# Shaping a nanobody to a chagasin-domain protein

A phenylalanine sits on a loop of this target, offering its aromatic ring to an approaching binder. Nearby are a short helical turn and several beta strands. The target is a proteinase inhibitor I42 chagasin domain-containing protein from Acetobacteraceae, possibly just one domain of it, and the binder is a 124-residue nanobody. Every structure and binding effect here is computed, not observed.

Target sequence: MKKLIVFLAIMIPNIAFADDGAITSKVNDTFNFELKSNPSTGYGWMIKKIPDNVVLFSMSYIPSKDCENGMAGCGGVERFYFKSIKAGSGKIELKYGRAFESLPKESTFKYVNVTK

Starting nanobody: QVQLVESGGGLVQTGDSLRLSCAASGRSFFLGRMGWFRQAPGKERELVAAIYFNSRGAYYADFAKGRFTISRDNAKNMLYLRMSSLKPEDTAVYYCAAIPLFVGSSNSEDYFYWGQGTQVTVSS

Computed backbone of the complex, before any changes:
């Protein structure tokens, strides 16, 4: 019998959240997601478009644990809080860039499925 | 729809400190990032410092590091720039700027609010 692969214990949650899984929610429930950010570089997330089946009600910046240990130039995550208000599928469009410069053409999408 | 009004500029001497203020008013929504820019005569406008909504993330231009501190009071809708160890080369018009968390419904990637500016003059 082979030894367990430690590699399976290492999760890359930020990529998993960005790529494949649609967020599943019920009407009247809340959900959130996180995106990597380093505001010490002048970069930040901005919301371009929100579908009609969800509403944003809060956002936060959460520094990484390394920043709390006094590391300079470290980053964290921006967390976005939504409420599901109508059944259906939709996508949230976000852009990462410097707010006072031209934004990139590429967008990051968060897909949301809301059930009754 | 958001108005930004700067204040606190003036004439100071080399080595002095000065605090700039920016009052935000108008339609209520999250201002995701605010910042200070400056423009000296004959020069391009340049970013001085920027800060996130929660005041945890701040960015400084190299010339501002160690001398300038950006801060934000969300309860009062105020942005501040504390400038210390001022030099004649800091002489400029200083502008407050803001970007809402929502940058638009689809069509504009440069939806920014700007103040009118406040003059800072640093004499020898």
């Amino acid at each position: 019998m082979k030894k367990l692969i430690v590699f399976l214990a290492i999760m890359i949650p930020n990529i998993a959240f960005a790529d494949d899984g649609a967020i599943t929610s019920k009407v009247n429930d809340t959900f959130n997601f996180e995106l990597k950010s380093n505001p010490s570089t002048g970069y930040g997330w901005m919301i371009k478009k929100i579908p009609d089946n969800v509403v944003l009600f809060s956002m936060s910046y959460i520094p990484s644990k390394d920043c709390e240990n006094g590391m300079a130039g470290c980053g964290g995550v921006e967390r976005f809080y939504f409420k599901s208000i109508k059944a259906g599928s939709g996508k949230i469009e976000l852009k990462y860039g410097r707010a006072f410069e031209s934004l990139p053409k590429e967008s990051t999408f968060k897909y949301v499925n809301v059930t009754k | 729809q958001v108005q930004l009004v700067e204040s606190g500029g003036g004439l100071v001497q080399t080595g002095d400190s000065l605090r700039l203020s920016c009052a935000a008013s108008g339609r209520s929504f999250f201002l995701g990032r605010m910042g200070w820019f400056r423009q000296a005569p004959g020069k391009e406008r340049e970013l001085v410092a920027a800060i996130y909504f929660n005041s945890r993330g701040a960015y400084y231009a190299d010339f501002a590091k160690g001398r300038f501190t950006i801060s934000r009071d969300n309860a009062k809708n105020m942005l501040y720039l504390r400038m210390s160890s001022l030099k004649p080369e800091d002489t400029a018009v200083y502008y407050c700027a803001a970007i809402p968390l929502f940058v638009g419904s689809s069509n504009s990637e440069d939806y920014f609010y700007w103040g009118q500016g406040t003059q800072v003059t640093v004499s020898s």

Numbering runs straight along each chain, with no antibody scheme. At the start, the nanobody's framework residues F37 and L47 join I99 and F112 of its CDR3 loop around that ring, target F100. Binder L101 and V103 form backbone hydrogen bonds with target I47, while CDR2 lies across target P39 to G42 and Y61.

A script picks the swaps, all in the nanobody. Each candidate is built on the best so far, the working design, and compared with it.

1. What happens to binding with R33I, Y52N and E109K? Prediction: it likely goes down. Binder R33, in CDR1, rests against target A99, and Y52, in CDR2, meets target P39 and hydrogen-bonds to E78. Binder E109, in CDR3, has no stable partner. The candidate cannot be placed reliably, so lost reach at 33 and 52 is only a suspected cause.

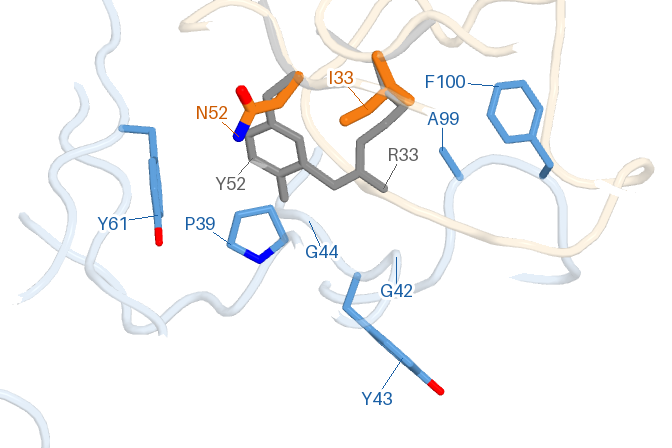
R33I and Y52N overlaid on the earlier pose near target P39, Y61 and F100, with old side chains gray, new ones orange and target residues blue. Only one of the repeated predictions is pictured each time, with dashes for its possible hydrogen bonds; the description keeps to bonds found in a majority of the models.

2. Do the CDR3 swaps V103R, S106D and Y111D make the nanobody bind less or more avidly? Prediction: far more avidly. Binder R103 keeps valine's backbone bond to target I47 and contact with M46, and now reaches target L103 and hydrogen-bonds to the A99 backbone. Where serine bonded to target K48 through its backbone, D106 forms a salt bridge and adds a backbone bond to target L103. Position 111 stays off the interface. The pose shifts, letting binder R33 pair with target E78 and Y52 bond to the G42 backbone. The added polar links plausibly explain the gain, and all three swaps enter the working design.

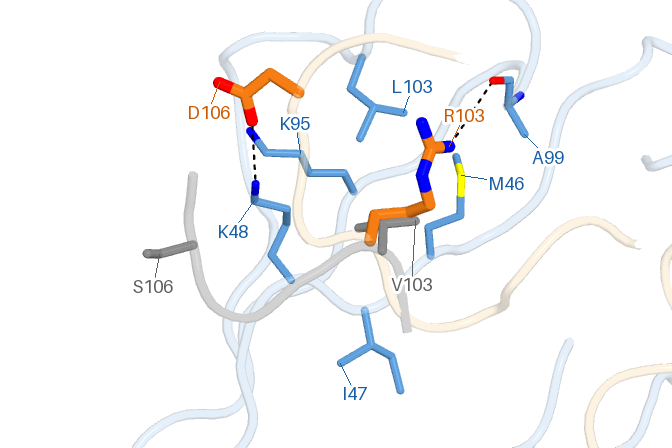
V103R and S106D beside target M46, I47, K48, A99 and L103.

3. Do the CDR2 swaps Y52L, N54Y and Y59H sacrifice binding strength? Prediction: yes, a great deal. Binder Y52 covers target P39 and G42 to G44, and Y59 spans S40 to G42, R98 and F100. Leucine and histidine only graze those surfaces, and leucine has no hydroxyl to bond with. Binder Y54 finds target M59, which apparently cannot compensate.

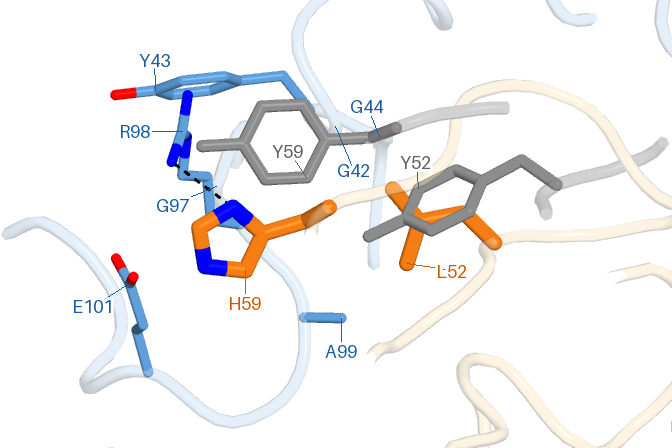
Y52L and Y59H near target G42, Y43, G44 and R98.

4. With R33I, Y52L and Y59H, is binding tightened or loosened? Prediction: greatly loosened, by the look of it. Binder I33 trades arginine's bonds to target W45 and E78 for nonpolar contact with M46, A99 and F100. The pose moves, and binder L52 and H59 again make only glancing contact. Two large losses sharing that pair cast suspicion on it.

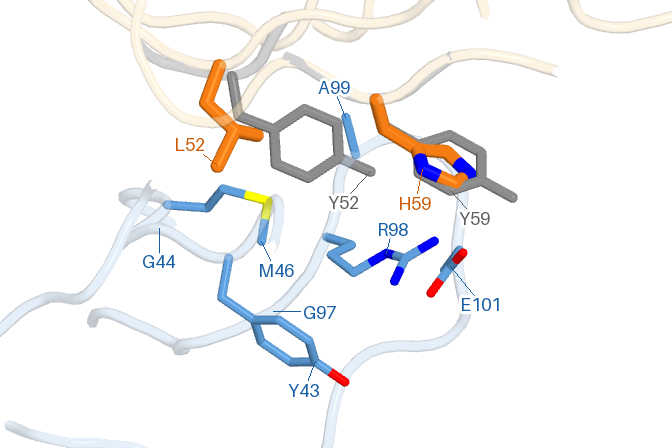
Y52L and Y59H near target Y43, G44 and R98, with the old binder overlaid on the new pose.

5. How does binding respond to Y52R, S105D and F112Y? Prediction: it likely drops sharply. A flexible cation replaces the ring at binder 52, an acid replaces a CDR3 serine that skims target K48 and L103, and a hydroxyl is added to the ring lying against target A99 and F100. No dependable complex emerges, so contacts cannot assign blame.

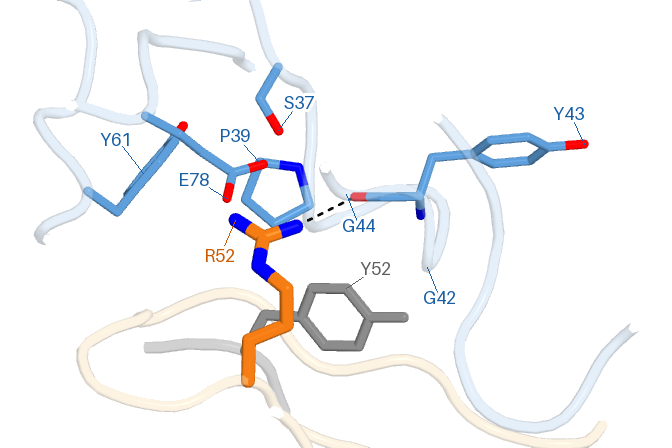
Y52R among target P39, G42, Y43, Y61 and E78.

6. Is the F29I, D106Y and F112I candidate a less or more avid binder? Prediction: much less avid. It removes a CDR1 ring from target F57 and S58, the charge that pairs with target K48, and a ring beside target F100. Any of these could matter, but the candidate's placement is too uncertain to tell.

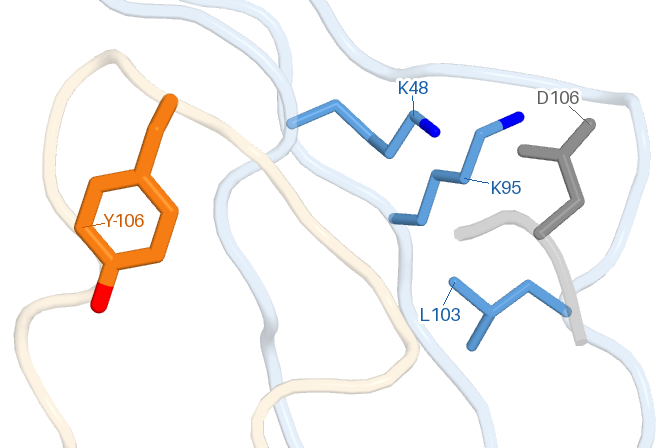
D106Y overlaid on the earlier pose, near target K48, K95 and L103.

7. Do Y52N, L101Y and F112Y cost binding strength? Prediction: yes, strength is lost. Binder N52 bonds to the target Y43 backbone but gives up tyrosine's broad coverage. Binder Y101 loses leucine's backbone bond to target I47 and moves from F80 to M59, while Y112 keeps target F100 but leaves A99. The pose shifts, drawing binder L47 and Y59 off target F100, which may contribute.

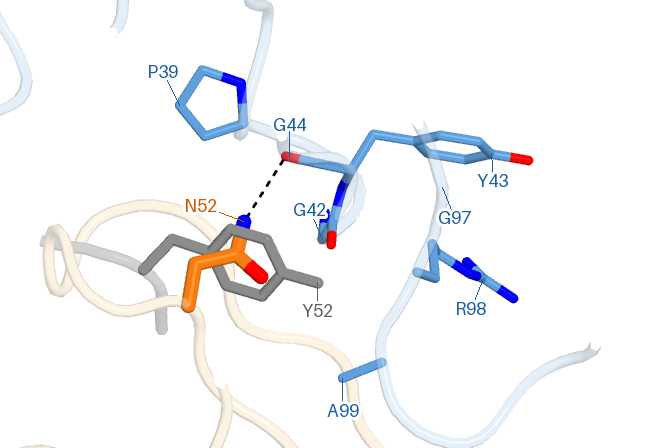
Y52N near target P39, G42, Y43 and G44.

8. Do R33W, F53L and S108I tighten or loosen binding? Prediction: they appear to tighten it. Binder W33 gives up arginine's polar bonds and lays its broad ring against target P39, G42 and F100. In CDR3, I108 settles against target E101 and S102, where serine hardly made contact. In CDR2, L53 abandons phenylalanine's contacts with target P39, M59, Y61 and E78, but binder Y52 turns toward Y61 and E78. Better burial at 33 and 108 may outweigh the losses. The working design takes all three swaps.

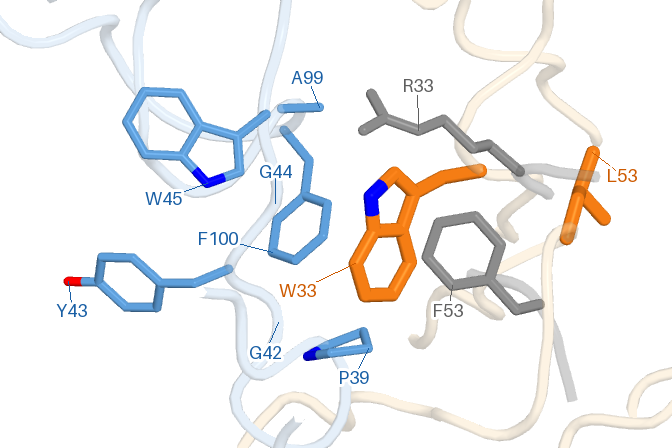
R33W and F53L near target P39, G42, W45 and F100.

9. What becomes of binding with Y52T, I108V and F112P? Prediction: it likely falls a long way. Binder T52 loses tyrosine's hold on target P39, Y61 and E78, presumably being too short. Binder V108 leaves target E101 and S102 and just brushes K49, although P112 still meets target F100. The pose shifts, and binder F30 in CDR1 slips off target F57 and S58.

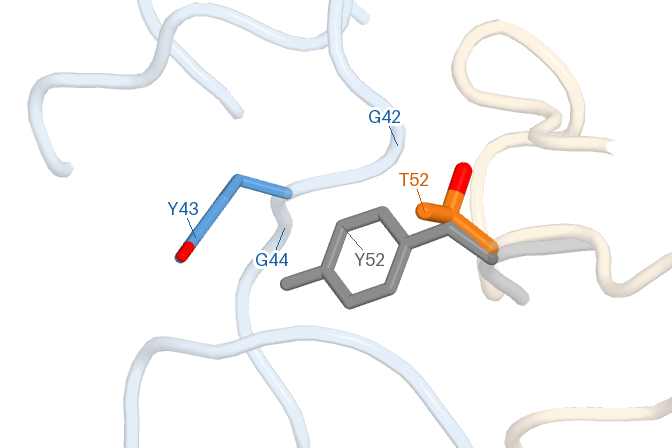
Y52T near target G42, Y43 and G44, with the old binder overlaid on the new pose.

10. With W33S and R103Q, does the nanobody bind less or more avidly? Prediction: far less avidly. Serine is probably too small to span target P39, G42 and F100 as tryptophan does, and glutamine is shorter than the arginine that reaches the target A99 backbone. The model finds no convincing arrangement, leaving both explanations open.

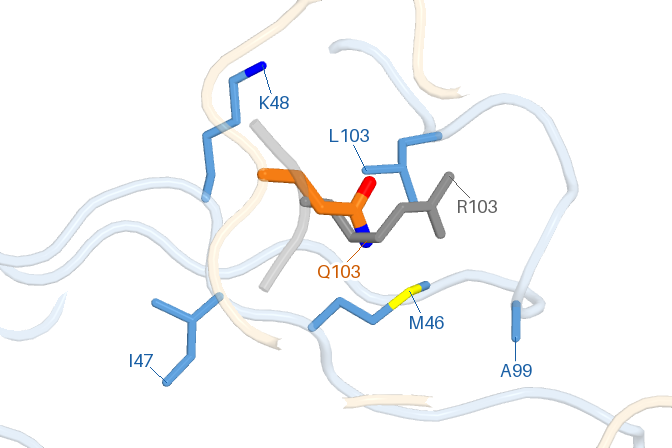
R103Q beside target M46, I47, K48, A99 and L103.

11. Is binding strength sacrificed by F30S and I108E? Prediction: yes, heavily. Binder F30 lies across target L56, F57 and S58, and serine loses that whole patch. Binder E108 leaves target E101, keeps S102 and gains a hydrogen bond to the L103 backbone. The missing ring is a plausible cause, though an acid near target E101 could also hurt.

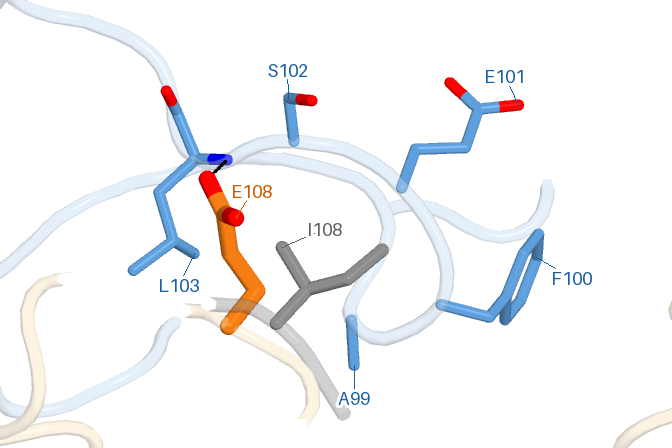
I108E alongside target F100, E101, S102 and L103.

12. With N54S, Y59E and F112G, is the grip tighter or looser? Prediction: much looser, it seems. Binder S54 keeps asparagine's contact with target M59. Binder E59 gains a salt bridge to target R98 but drops T41, G42 and F100, and G112 also leaves F100. A new charge pair appears to be poor payment for removing two rings from that phenylalanine.

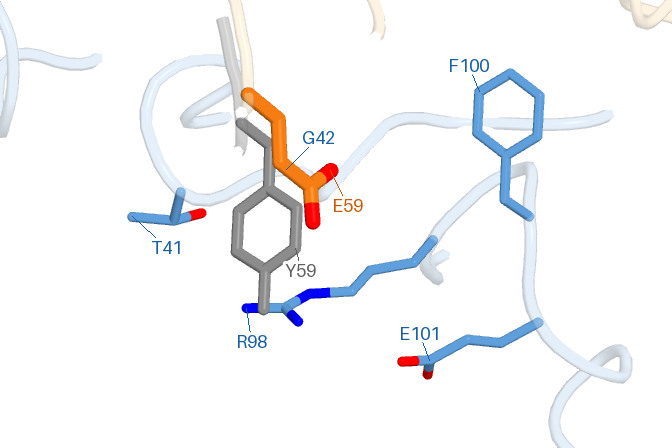
Y59E near target T41, G42, R98 and F100.

13. What happens to binding with G57L, Y59V and I108V? Prediction: it likely stays put. In CDR2, L57 rests on target P39 and S40, which glycine scarcely reached. Binder V59 keeps only F100 of tyrosine's partners, while V108 holds target E101 and S102 and adds F100. Gains and losses may cancel, and the working design is unchanged.

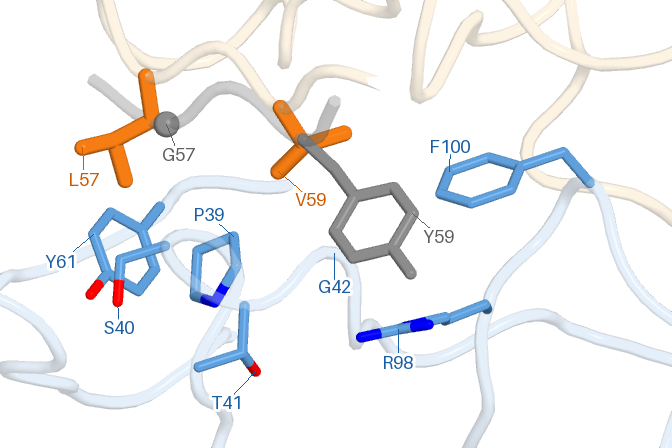
Y59V and G57L near target P39, S40, R98 and F100.

14. Do G57F, L101Q and D106W give less or more avid binding? Prediction: much less avid. Binder F57 gains target P39, S40 and Y61. Binder Q101 keeps the backbone bond to target I47 and adds a bond to W45, but puts a polar amide against greasy M59 and F80. Binder W106 exchanges the salt bridge for contact with target M46, K48 and L103. Burying the amide may be costly, though the contacts alone do not explain so large a loss.

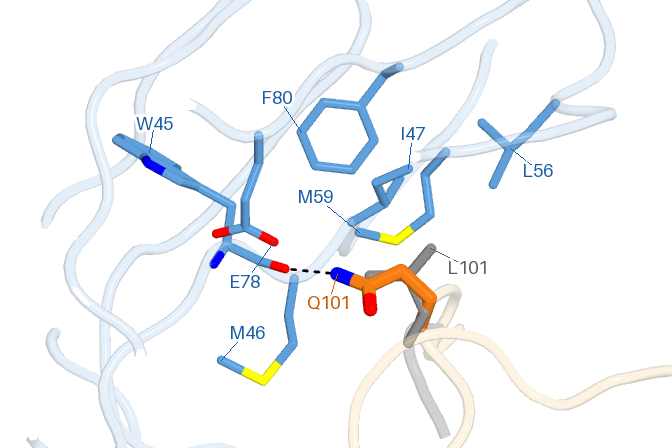
L101Q among target W45, I47, M59 and F80.

15. Do F30S, W33T and I99L give up binding strength? Prediction: yes, a lot of it. Both CDR1 rings go, one from target L56 to S58 and the other from P39, G42 and F100. The CDR3 side chain against target A99 and F100 also changes shape. The binding geometry is unresolved, so lost aromatic surface remains a guess.

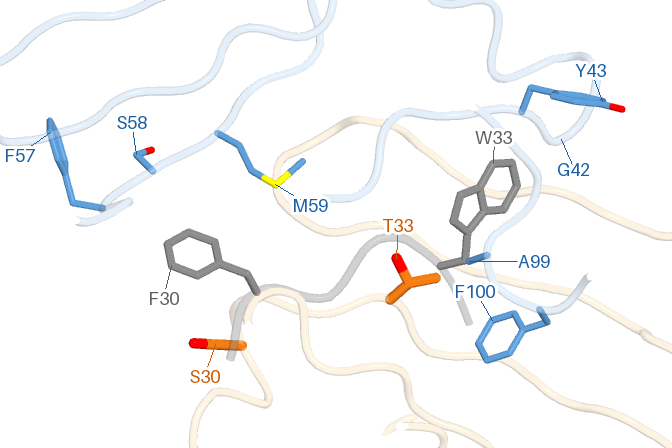
W33T and F30S near target G42, F57, S58 and F100.

16. Is binding tightened or loosened by A50W, R103F and S105W? Prediction: apparently loosened, and by a wide margin. In CDR2, W50 adds target A99 to alanine's contact with F100, but binder W33 loses F100, perhaps through crowding. Neither F103 nor W105 holds the target, so arginine's bonds to the target I47 and A99 backbones vanish with nothing to replace them.

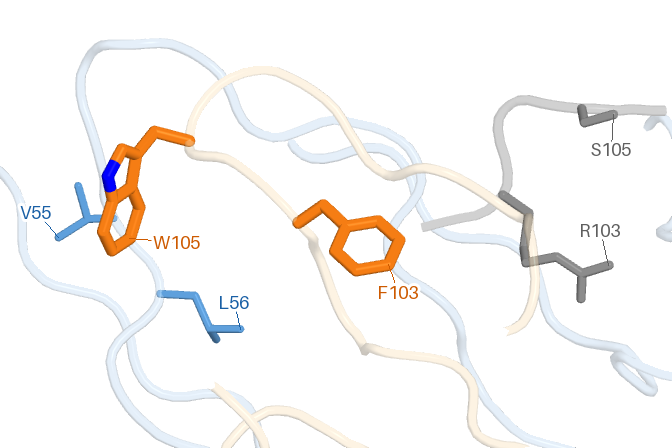
R103F and S105W near target V55 and L56, with the old binder overlaid on the new pose.

17. Where does binding go with F30L and F102L? Prediction: likely down. Binder L30 loses the patch from target L56 to S58. In CDR3, L102 keeps target I47 and I50 but no longer reaches L56. Both positions stay hydrophobic, which suggests that ring size or shape matters here too.

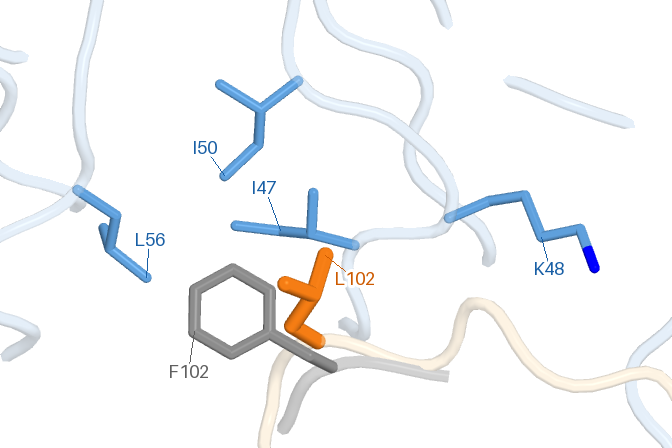
F102L beside target I47, I50 and L56.

18. Do N54Y and G57I make the nanobody bind less or more avidly? Prediction: more avidly. Binder Y54 offers target M59 an aromatic face in place of an amide, and I57 lies against target P39, S40 and Y61, where glycine had almost no contact. Binder D106 loses its salt bridge to target K48, and I108 leaves target E101, so fuller CDR2 packing probably outweighs both. The two swaps are carried forward.

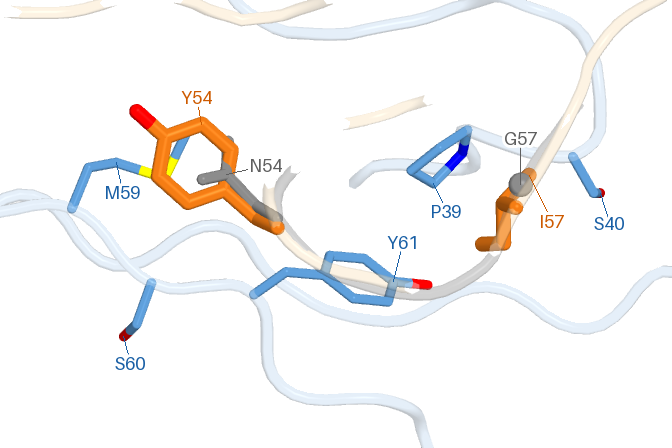
N54Y and G57I near target P39, S40, M59 and Y61.

Candidate 18 is the best overall, carrying R33W, F53L, N54Y, G57I, V103R, S106D, S108I and Y111D. It is predicted to bind far better than the start, with a confidently modelled interface.

Final nanobody: QVQLVESGGGLVQTGDSLRLSCAASGRSFFLGWMGWFRQAPGKERELVAAIYLYSRIAYYADFAKGRFTISRDNAKNMLYLRMSSLKPEDTAVYYCAAIPLFRGSDNIEDDFYWGQGTQVTVSS

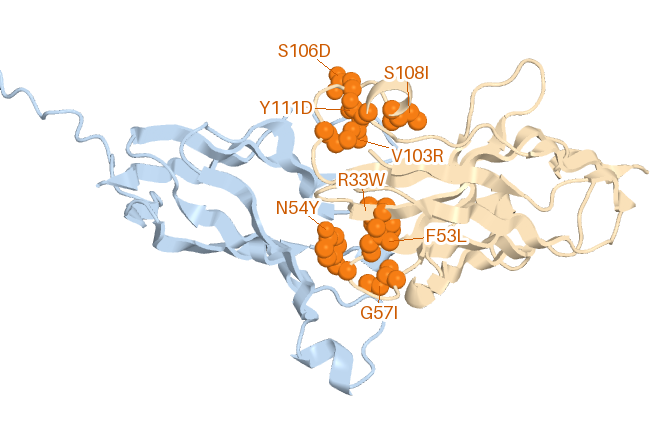
The final complex, with the target pale blue, the binder pale orange and side chains that differ from the start as orange spheres.

So what does this target want? No swap is tested alone, so these are patterns in what the predictions favor. They favor a nonpolar enclosure for target F100, built from binder W33, F37, L47, A50, Y59 and F112. They also favor a CDR3 bonded to the target I47 backbone through L101 and R103, with the long arginine reaching the A99 backbone and F102 covering I47, I50 and L56. Aspartate at binder 106 belongs to the best designs, though its salt bridge appears dispensable.

Elsewhere, the predictions favor binder F30 against target L56 to S58, and Y52 for its ring and its hydrogen bond to target E78. Tyrosine at binder 54 and a branched hydrophobe at 57 round out the contact with target M59, P39, S40 and Y61. Binder 59 seems more flexible, tolerating valine alongside G57L and I108V.

The predictions argue against shrinking the rings at binder 30, 33 and 102, replacing Y52, L101, R103 or F112, and adding bulk at 50, where it may crowd the approach to target F100.